The target is an antibiotic biosynthesis monooxygenase from Bacteroidota, with the sequence: MLIRIVRMTFVAEQVPAFLELFRQSEHRIRQQPGCRHLELWQDADNPATYCTHSHWDDAAALDAYRKSALFGEVWPATKRLFAAPPVAFSVTQVL

The starting binder is an antibody Fv: VH: EVQLVQSGAEVKKPGESLKISCKGSGYTFSKSGIGWVRQMPGKGLEWMGDIFLKFSLTYYSEKFKVQVTISADKSISTAYLQWSSLKASDTAMYYCARYSTSIGYYMDYWGQGTLVTVSS VL: DIVMTQTPLSLSVTPGQPASISCRSSQSVVMPDLGNNLHWYLQKPGQSPQLLIYEISNRFEGVPDRFSGSGSGTDFTLKISRVEAEDVGVYYCMQDVHATITFGQGTKVEIK

Backbone model:
């Protein structure tokens, strides 16, 4: 199982637009082949910073999502809302 | 088969309004974004803003946000760029381009351009 | 805004010879493990721009394999292994990291 974290910092005034965009999209992301979990987290100190936390069967499943038509609908629109470049990484559970 | 067809050249006077169009075909128009790019005579490319129809999200470059309005009509697969009061400095070529929906999220297909000339 | 700087601004090439165009960004346009937000466009004389290379190094459909892109972080290169007459035009790099899109100022490629 691959764990994917994406941290996004938004222009504060654009947070409502992001939350609505995510709400419209999250069920379709959960239905992607190999997606096993999806959560949205808010930074405890910065209310304009959010993380997606998702679980994928493997790197191939994540790669297929990132190349999907759904990703192409969602990501470009999301990028316009950022105040800074996002940070992303993938990990596996050790313990 | 993806095509973006823009409205024809315009000759206008300062102070007049103008709405130019960009009609998409060969793909699902409502699932993609449309960006607008200006090219002043003899100059490079300038991104003006875009519209993402799926989410009803419109974004403008700071330079253009009070000068133009970007809109779309999903029922006829058409995006618009609109001025309420043209200036001579608006004389330029205007391109629309779509954002890819199949591989990545860059501007993959472009319209043929609309030349706007604003002069007395 | 992220400033994109191209060099050279003009290039005169003998047919069949290689060409190289540099693009530098004022900050990183590569998001590690998330996206390579650097693309190349060609505007041939009298035509609209066309996508050439996306995400640093991927050729768009129909683009000949004599075109290649490379780079990382803030420093990127477009190479044409053998320039042909049809390659004449203005080449632009473009970034789409976040919020705004910016283009380089363009590199005019001519045949001499």
């Amino acid at each position: 199982m691959l764990i994917r974290i994406v941290r996004m910092t938004f222009v504060a005034e654009q947070v409502p637009a992001f939350l609505e965009l995510f709400r419209q999209s999250e069920h379709r992301i959960r239905q992607q082949p190999g997606c096993r979990h999806l959560e949205l987290w808010q930074d405890a100190d910065n209310p304009a910073t959010y993380c997606t936390h998702s679980h994928w069967d493997d790197a191939a499943a994540l790669d297929a999502y990132r190349k999907s038509a759904l990703f192409g609908e969602v990501w470009p629109a999301t990028k316009r809302l950022f105040a800074a470049p996002p940070v992303a990484f993938s990990v596996t559970q050790v313990l | 088969e993806v095509q973006l067809v823009q409205s024809g050249a315009e000759v206008k006077k300062p102070g007049e309004s103008l709405k130019i169009s960009c009609k998409g075909s060969g793909y699902t128009f409502s699932k993609s974004g449309i960006g607008w790019v200006r090219q002043m005579p003899g100059k490079g490319l300038e991104w003006m803003g875009d519209i993402f129809l799926k989410f009803s999200l419109t974004y403008y470059s700071e330079k253009f946000k009070v000068q133009v309005t970007i809109s779309a009509d999903k029922s006829i697969s058409t995006a618009y760029l609109q001025w309420s009061s043209l200036k001579a400095s608006d004389t330029a070529m205007y391109y629309c381009a779509r954002y890819s929906t199949s591989i990545g999220y860059y501007m993959d297909y472009w319209g043929q351009g609309t030349l706007v000339t604003v002069s007395s | 805004d992220i400033v994109m700087t191209q060099t050279p601004l003009s290039l005169s090439v003998t047919p069949g010879q290689p060409a190289s165009i540099s693009c530098r960004s004022s900050q990183s346009v590569v998001m590690p493990d998330l996206g390579n937000n650097l693309h190349w466009y060609l505007q041939k004389p009298g035509q609209s721009p066309q996508l050439l290379i996306y995400e640093i190094s991927n050729r768009f459909e129909g683009v000949p394999d004599r075109f290649s892109g490379s780079g990382s972080g803030t420093d990127f290169t477009l190479k044409i292994s053998r320039v042909e007459a049809e390659d004449v035009g203005v080449y632009y790099c473009m970034q789409d990291v976040h919020a705004t899109i910016t283009f380089g100022q363009g590199t005019k490629v001519e045949i001499k």

Numbering runs sequentially along each chain and follows no antibody scheme. Binder residues are marked VH or VL, and unmarked residues belong to the target. Every structure and outcome here reflects how a predictive model sees the interface, and none comes from an experiment.

The site centres on a helical stretch bearing E73, P76, A77, K79 and R80. On one side, VH reaches another helix carrying L21, Q24 and R28. On the other, VL covers the loop from F82 to P86 and the strand residues R4 and A88. Each step alters the incumbent, the best design so far.

The first step, VL H98F in CDR-L3, improves the modelled interface. Histidine lies against F82, A84 and P85, and phenylalanine adds A83, although VL M31 and VL V97 lose touch with P85. A nonpolar ring probably suits this hydrophobic loop better than a polar one. The substitution is kept.

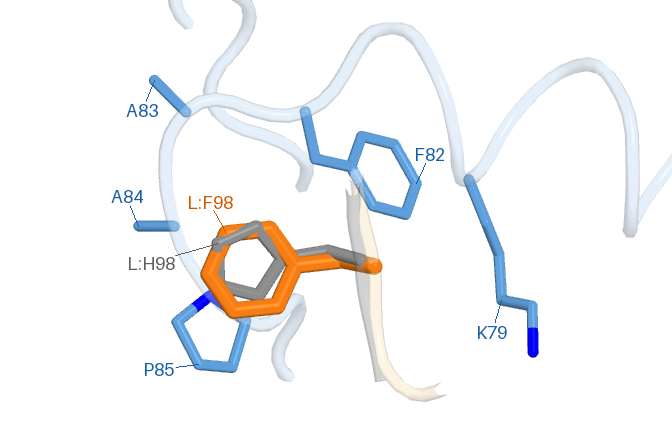
VL H98F is shown beside K79 and F82 to P85, with the old side chain gray, the new one orange and target residues blue. Each close-up shows one of several predicted models, with close polar atoms joined by dashes; a bond that most other predictions lack is treated as absent in the text.

VH F52M, in CDR-H2, ranks lower and is dropped. Phenylalanine spans P76, A77 and R80, whereas methionine holds only the first two. VH Y59 picks up A77, but VL F98 loses A83. The flexible chain seems a poor replacement for a flat ring against arginine.

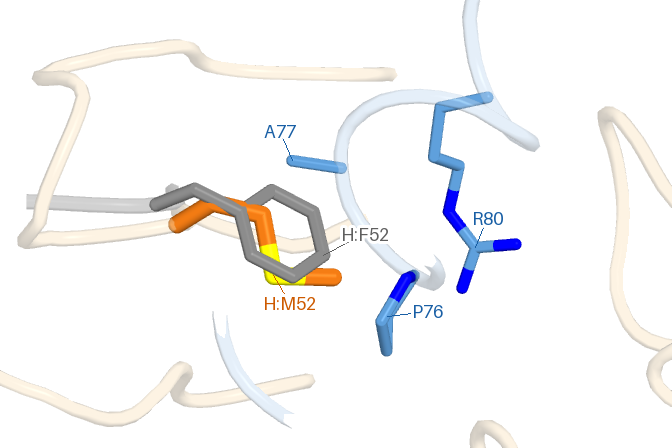
VH F52M is shown with target P76, A77 and R80.

With VH K31R, in CDR-H1, the ranking is essentially unchanged. Lysine rests on E73, and arginine turns that contact into a salt bridge. Both place a positive charge near R28, however, so any repulsion presumably persists. The incumbent keeps its lysine.

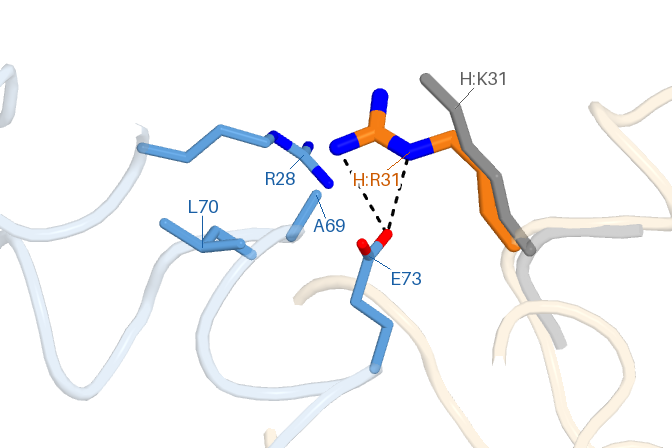
VH K31R appears among target R28, A69, L70 and E73.

VH S102K, in CDR-H3, comes out level and is not adopted. Serine only grazes K67 and A69, and lysine finds no lasting partner, so there appears to be little to lose or gain.

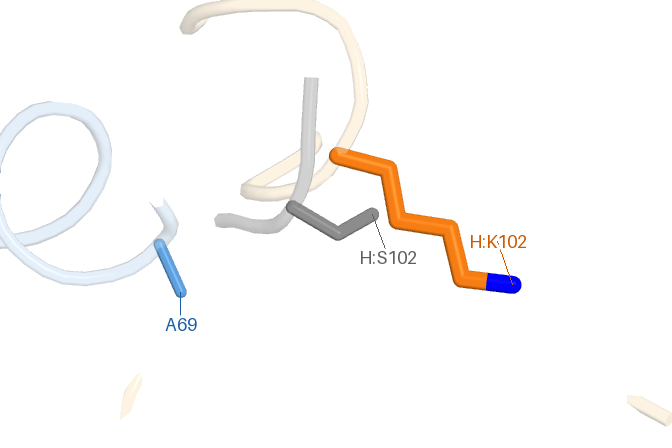
VH S102K is drawn with target A69.

The pair VH F55D/Y106R comes out far behind in the prediction and is discarded. In CDR-H2, phenylalanine bridges the helices through L21, Q24, E73, V74 and A77, while aspartate holds none of them. In CDR-H3, a tyrosine with no stable target contact becomes an arginine close to the similarly charged K79. VH F52 also leaves P76, and VH W47 leaves R80. Lost packing and repulsion may both contribute, but their shares cannot be separated.

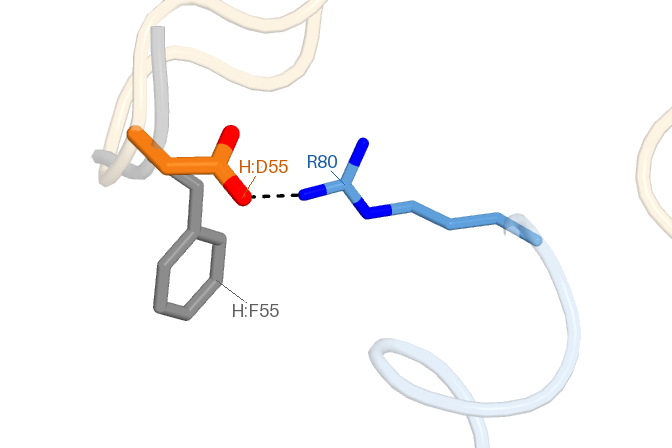
VH F55D is shown with target R80, the old binder laid onto the new pose.

After VH K54S, in CDR-H2, the design is expected to be a stronger binder. Lysine touches E73 but brings its charge close to R28. Serine stays against E73 and forms a hydrogen bond to it, so the gain plausibly combines a new polar contact with relief from repulsion. This variant becomes the incumbent.

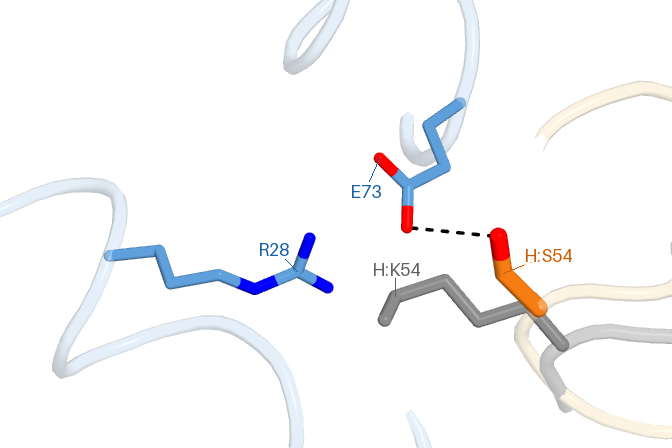
VH K54S appears with target R28 and E73.

Under VH D50T/F55K, both in CDR-H2, the modelled interface deteriorates sharply. Threonine gives up the aspartate's salt bridge to R80. Lysine retains only L21 from the phenylalanine's broad footprint and puts a positive charge near R28, while the hydrogen bond from VH S54 to E73 disappears. Either substitution could be costly, since both make the binder more positive opposite an arginine. Neither is kept.

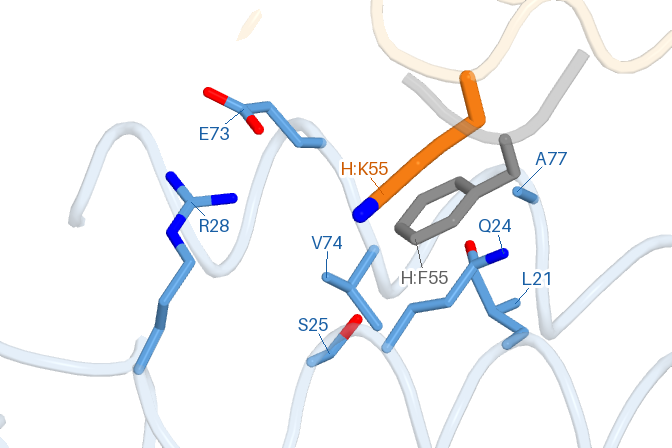
VH F55K is shown with target L21, Q24, S25, R28, E73, V74 and A77.

VH Y59Q, in CDR-H2, ranks alongside the incumbent, which stays. Tyrosine lies on R80 and L81 and hydrogen-bonds to the backbone of A77. Glutamine still lies on R80 and bonds to Q14 instead, apparently an even trade.

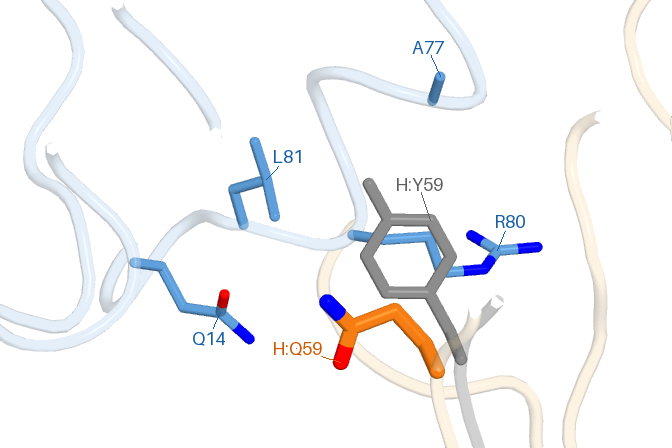
VH Y59Q is drawn with target Q14, A77, R80 and L81.

VH D50A makes the design less likely to bind, by the model, and is set aside. Alanine cannot form the salt bridge to R80, and the hydrogen bond from VH Y99 to that arginine goes too. A new backbone hydrogen bond from VL A99 to R80 evidently does not compensate. This single substitution suggests that losing the acid also explains part of the decline with VH D50T/F55K.

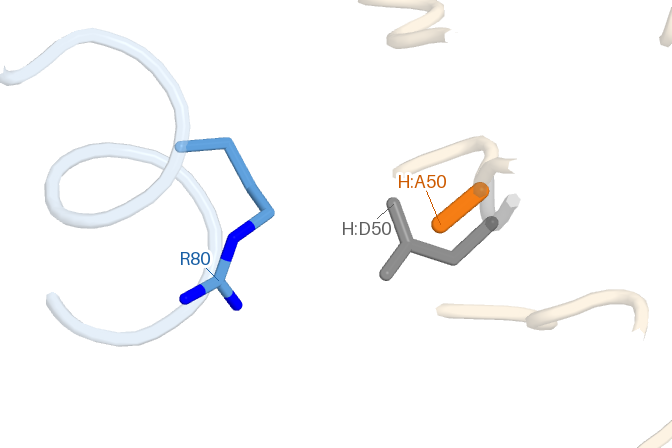
VH D50A is shown with target R80.

The next step, VH I103P/Y105G in CDR-H3, comes out ahead in the prediction. Proline settles against R66, where isoleucine has no steady hold on the target. Glycine surrenders the tyrosine's contacts with F71, W75, P76 and K79 and merely brushes P76. The contacts alone do not explain the gain. Proline restricts the backbone and glycine frees it, so the loop may take a more favorable shape, but neither can be credited separately. Both are carried forward.

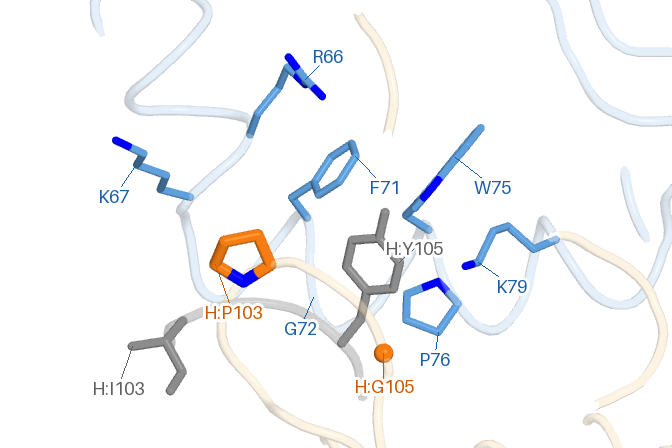
VH I103P/Y105G appears with target R66, K67, F71, G72, W75, P76 and K79.

VH F55V leaves the ranking about where it is, and the incumbent retains phenylalanine. Valine touches only L21, giving up Q24, E73, V74 and A77. The ring's wide footprint therefore seems dispensable, at least in this background. The earlier losses involving this position may owe more to the introduced charges or the accompanying substitutions than to removal of the ring.

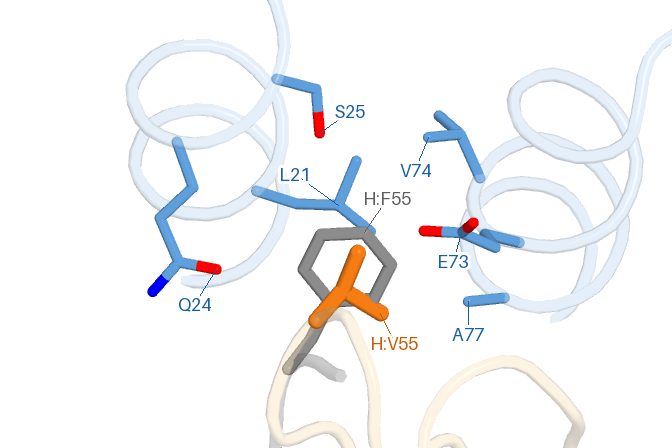
VH F55V is shown with target L21, Q24, S25, E73, V74 and A77.

The prediction is indifferent to VH S54T, so serine stays. Threonine no longer nestles against E73 but preserves the hydrogen bond. An uncharged hydroxyl side chain appears to serve in either form.

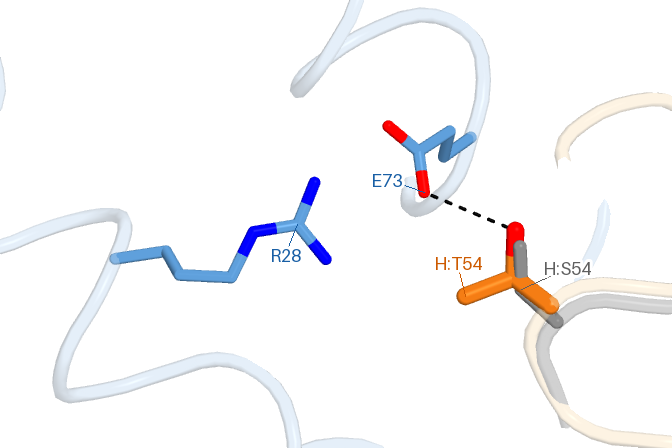
VH S54T is drawn with target R28 and E73.

VH T101V, in CDR-H3, ties with the incumbent and is not retained. Both side chains only skim S68, A69 and G72. Exchanging a hydroxyl for a methyl probably matters little at so loose a contact.

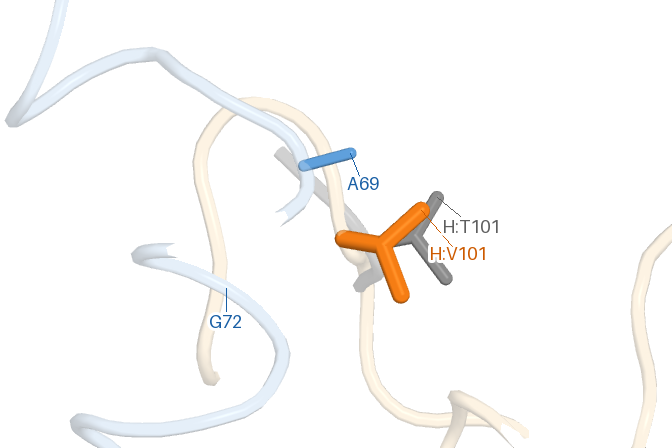
VH T101V appears beside target A69 and G72.

With VL F98L, the design is expected to be a weaker binder. Leucine keeps F82, A84 and P85 but misses A83. Elsewhere, R80 gains packing from VL A99 and loses it from VH D50. Hydrophobicity alone seems insufficient at this position without the ring's breadth, and phenylalanine remains.

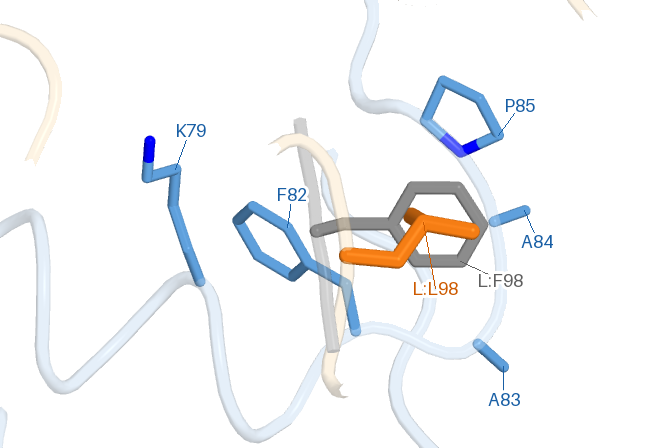
VL F98L is shown with target K79 and F82 to P85.

VH P103D ranks about the same as the incumbent and does not replace it. Proline's packing against R66 gives way to glancing contacts with R66 and K67, and the aspartate forms no salt bridge with either. Proline itself thus appears unnecessary for maintaining the earlier CDR-H3 gain.

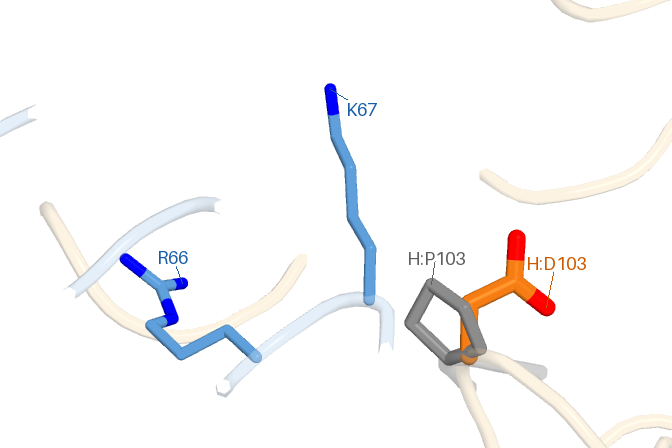
VH P103D is drawn with target R66 and K67.

The modelled interface deteriorates with VL F98N, which is dropped. Asparagine abandons the packing along F82 to P85 and only brushes K79, R80 and F82. A backbone hydrogen bond appears from VH G104 to K79, but it seems not to make up for leaving the nonpolar loop poorly covered.

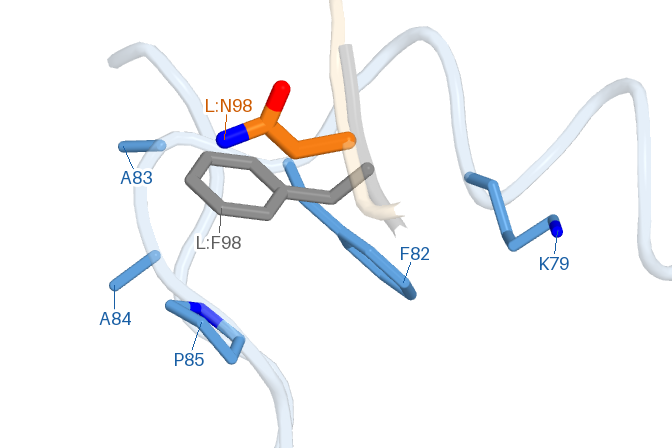
VL F98N appears with target K79 and F82 to P85.

Combining VH F52Y/VL V97L produces no appreciable change in rank, and the incumbent stands. Tyrosine keeps P76 and A77 and meets R80 through a hydrogen bond in place of packing. In CDR-L3, leucine rests on P85, which valine scarcely reaches. VL D33 gains a salt bridge to R66, while VH D50 loses its packing against R80. The substitutions may each be neutral, or they may offset one another.

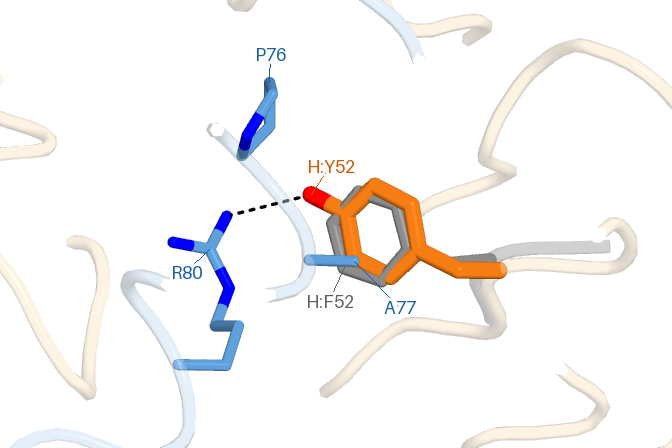
VH F52Y is shown with target P76, A77 and R80.

The best design of the series carries VH K54S/I103P/Y105G and VL H98F. It ranks far higher than the start, and its interface is predicted with confidence.

Its sequence is: VH: EVQLVQSGAEVKKPGESLKISCKGSGYTFSKSGIGWVRQMPGKGLEWMGDIFLSFSLTYYSEKFKVQVTISADKSISTAYLQWSSLKASDTAMYYCARYSTSPGGYMDYWGQGTLVTVSS VL: DIVMTQTPLSLSVTPGQPASISCRSSQSVVMPDLGNNLHWYLQKPGQSPQLLIYEISNRFEGVPDRFSGSGSGTDFTLKISRVEAEDVGVYYCMQDVFATITFGQGTKVEIK

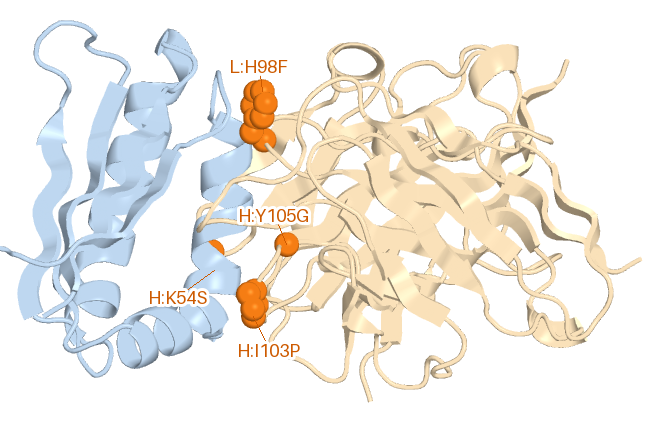
The whole final complex is shown with the target pale blue, the binder pale orange and the side chains that differ from the start as orange spheres.

Against this target, the predictions favor a binder that meets R80 with an acid at VH 50 and an aromatic ring at VH 52, and that covers the loop from F82 to P85 with phenylalanine at VL 98. At VH 54 they prefer a small hydroxyl side chain bonded to E73. In CDR-H3 they favor glycine at VH 105 together with proline or aspartate at VH 103, while VH 55 accepts either phenylalanine or valine against L21. The modelled interface also includes salt bridges from VL D33 to R4 and from VL D96 to K79, along with VL L34 against W75, P86 and A88, although no step tests these positions.

The predictions disfavor removing the acid at VH 50, putting methionine at VH 52, or using histidine, leucine or asparagine at VL 98. Lysine at VH 54, next to R28, is also best avoided. Charges at VH 55 and arginine at VH 106 deserve caution, though the evidence against them comes only from paired substitutions.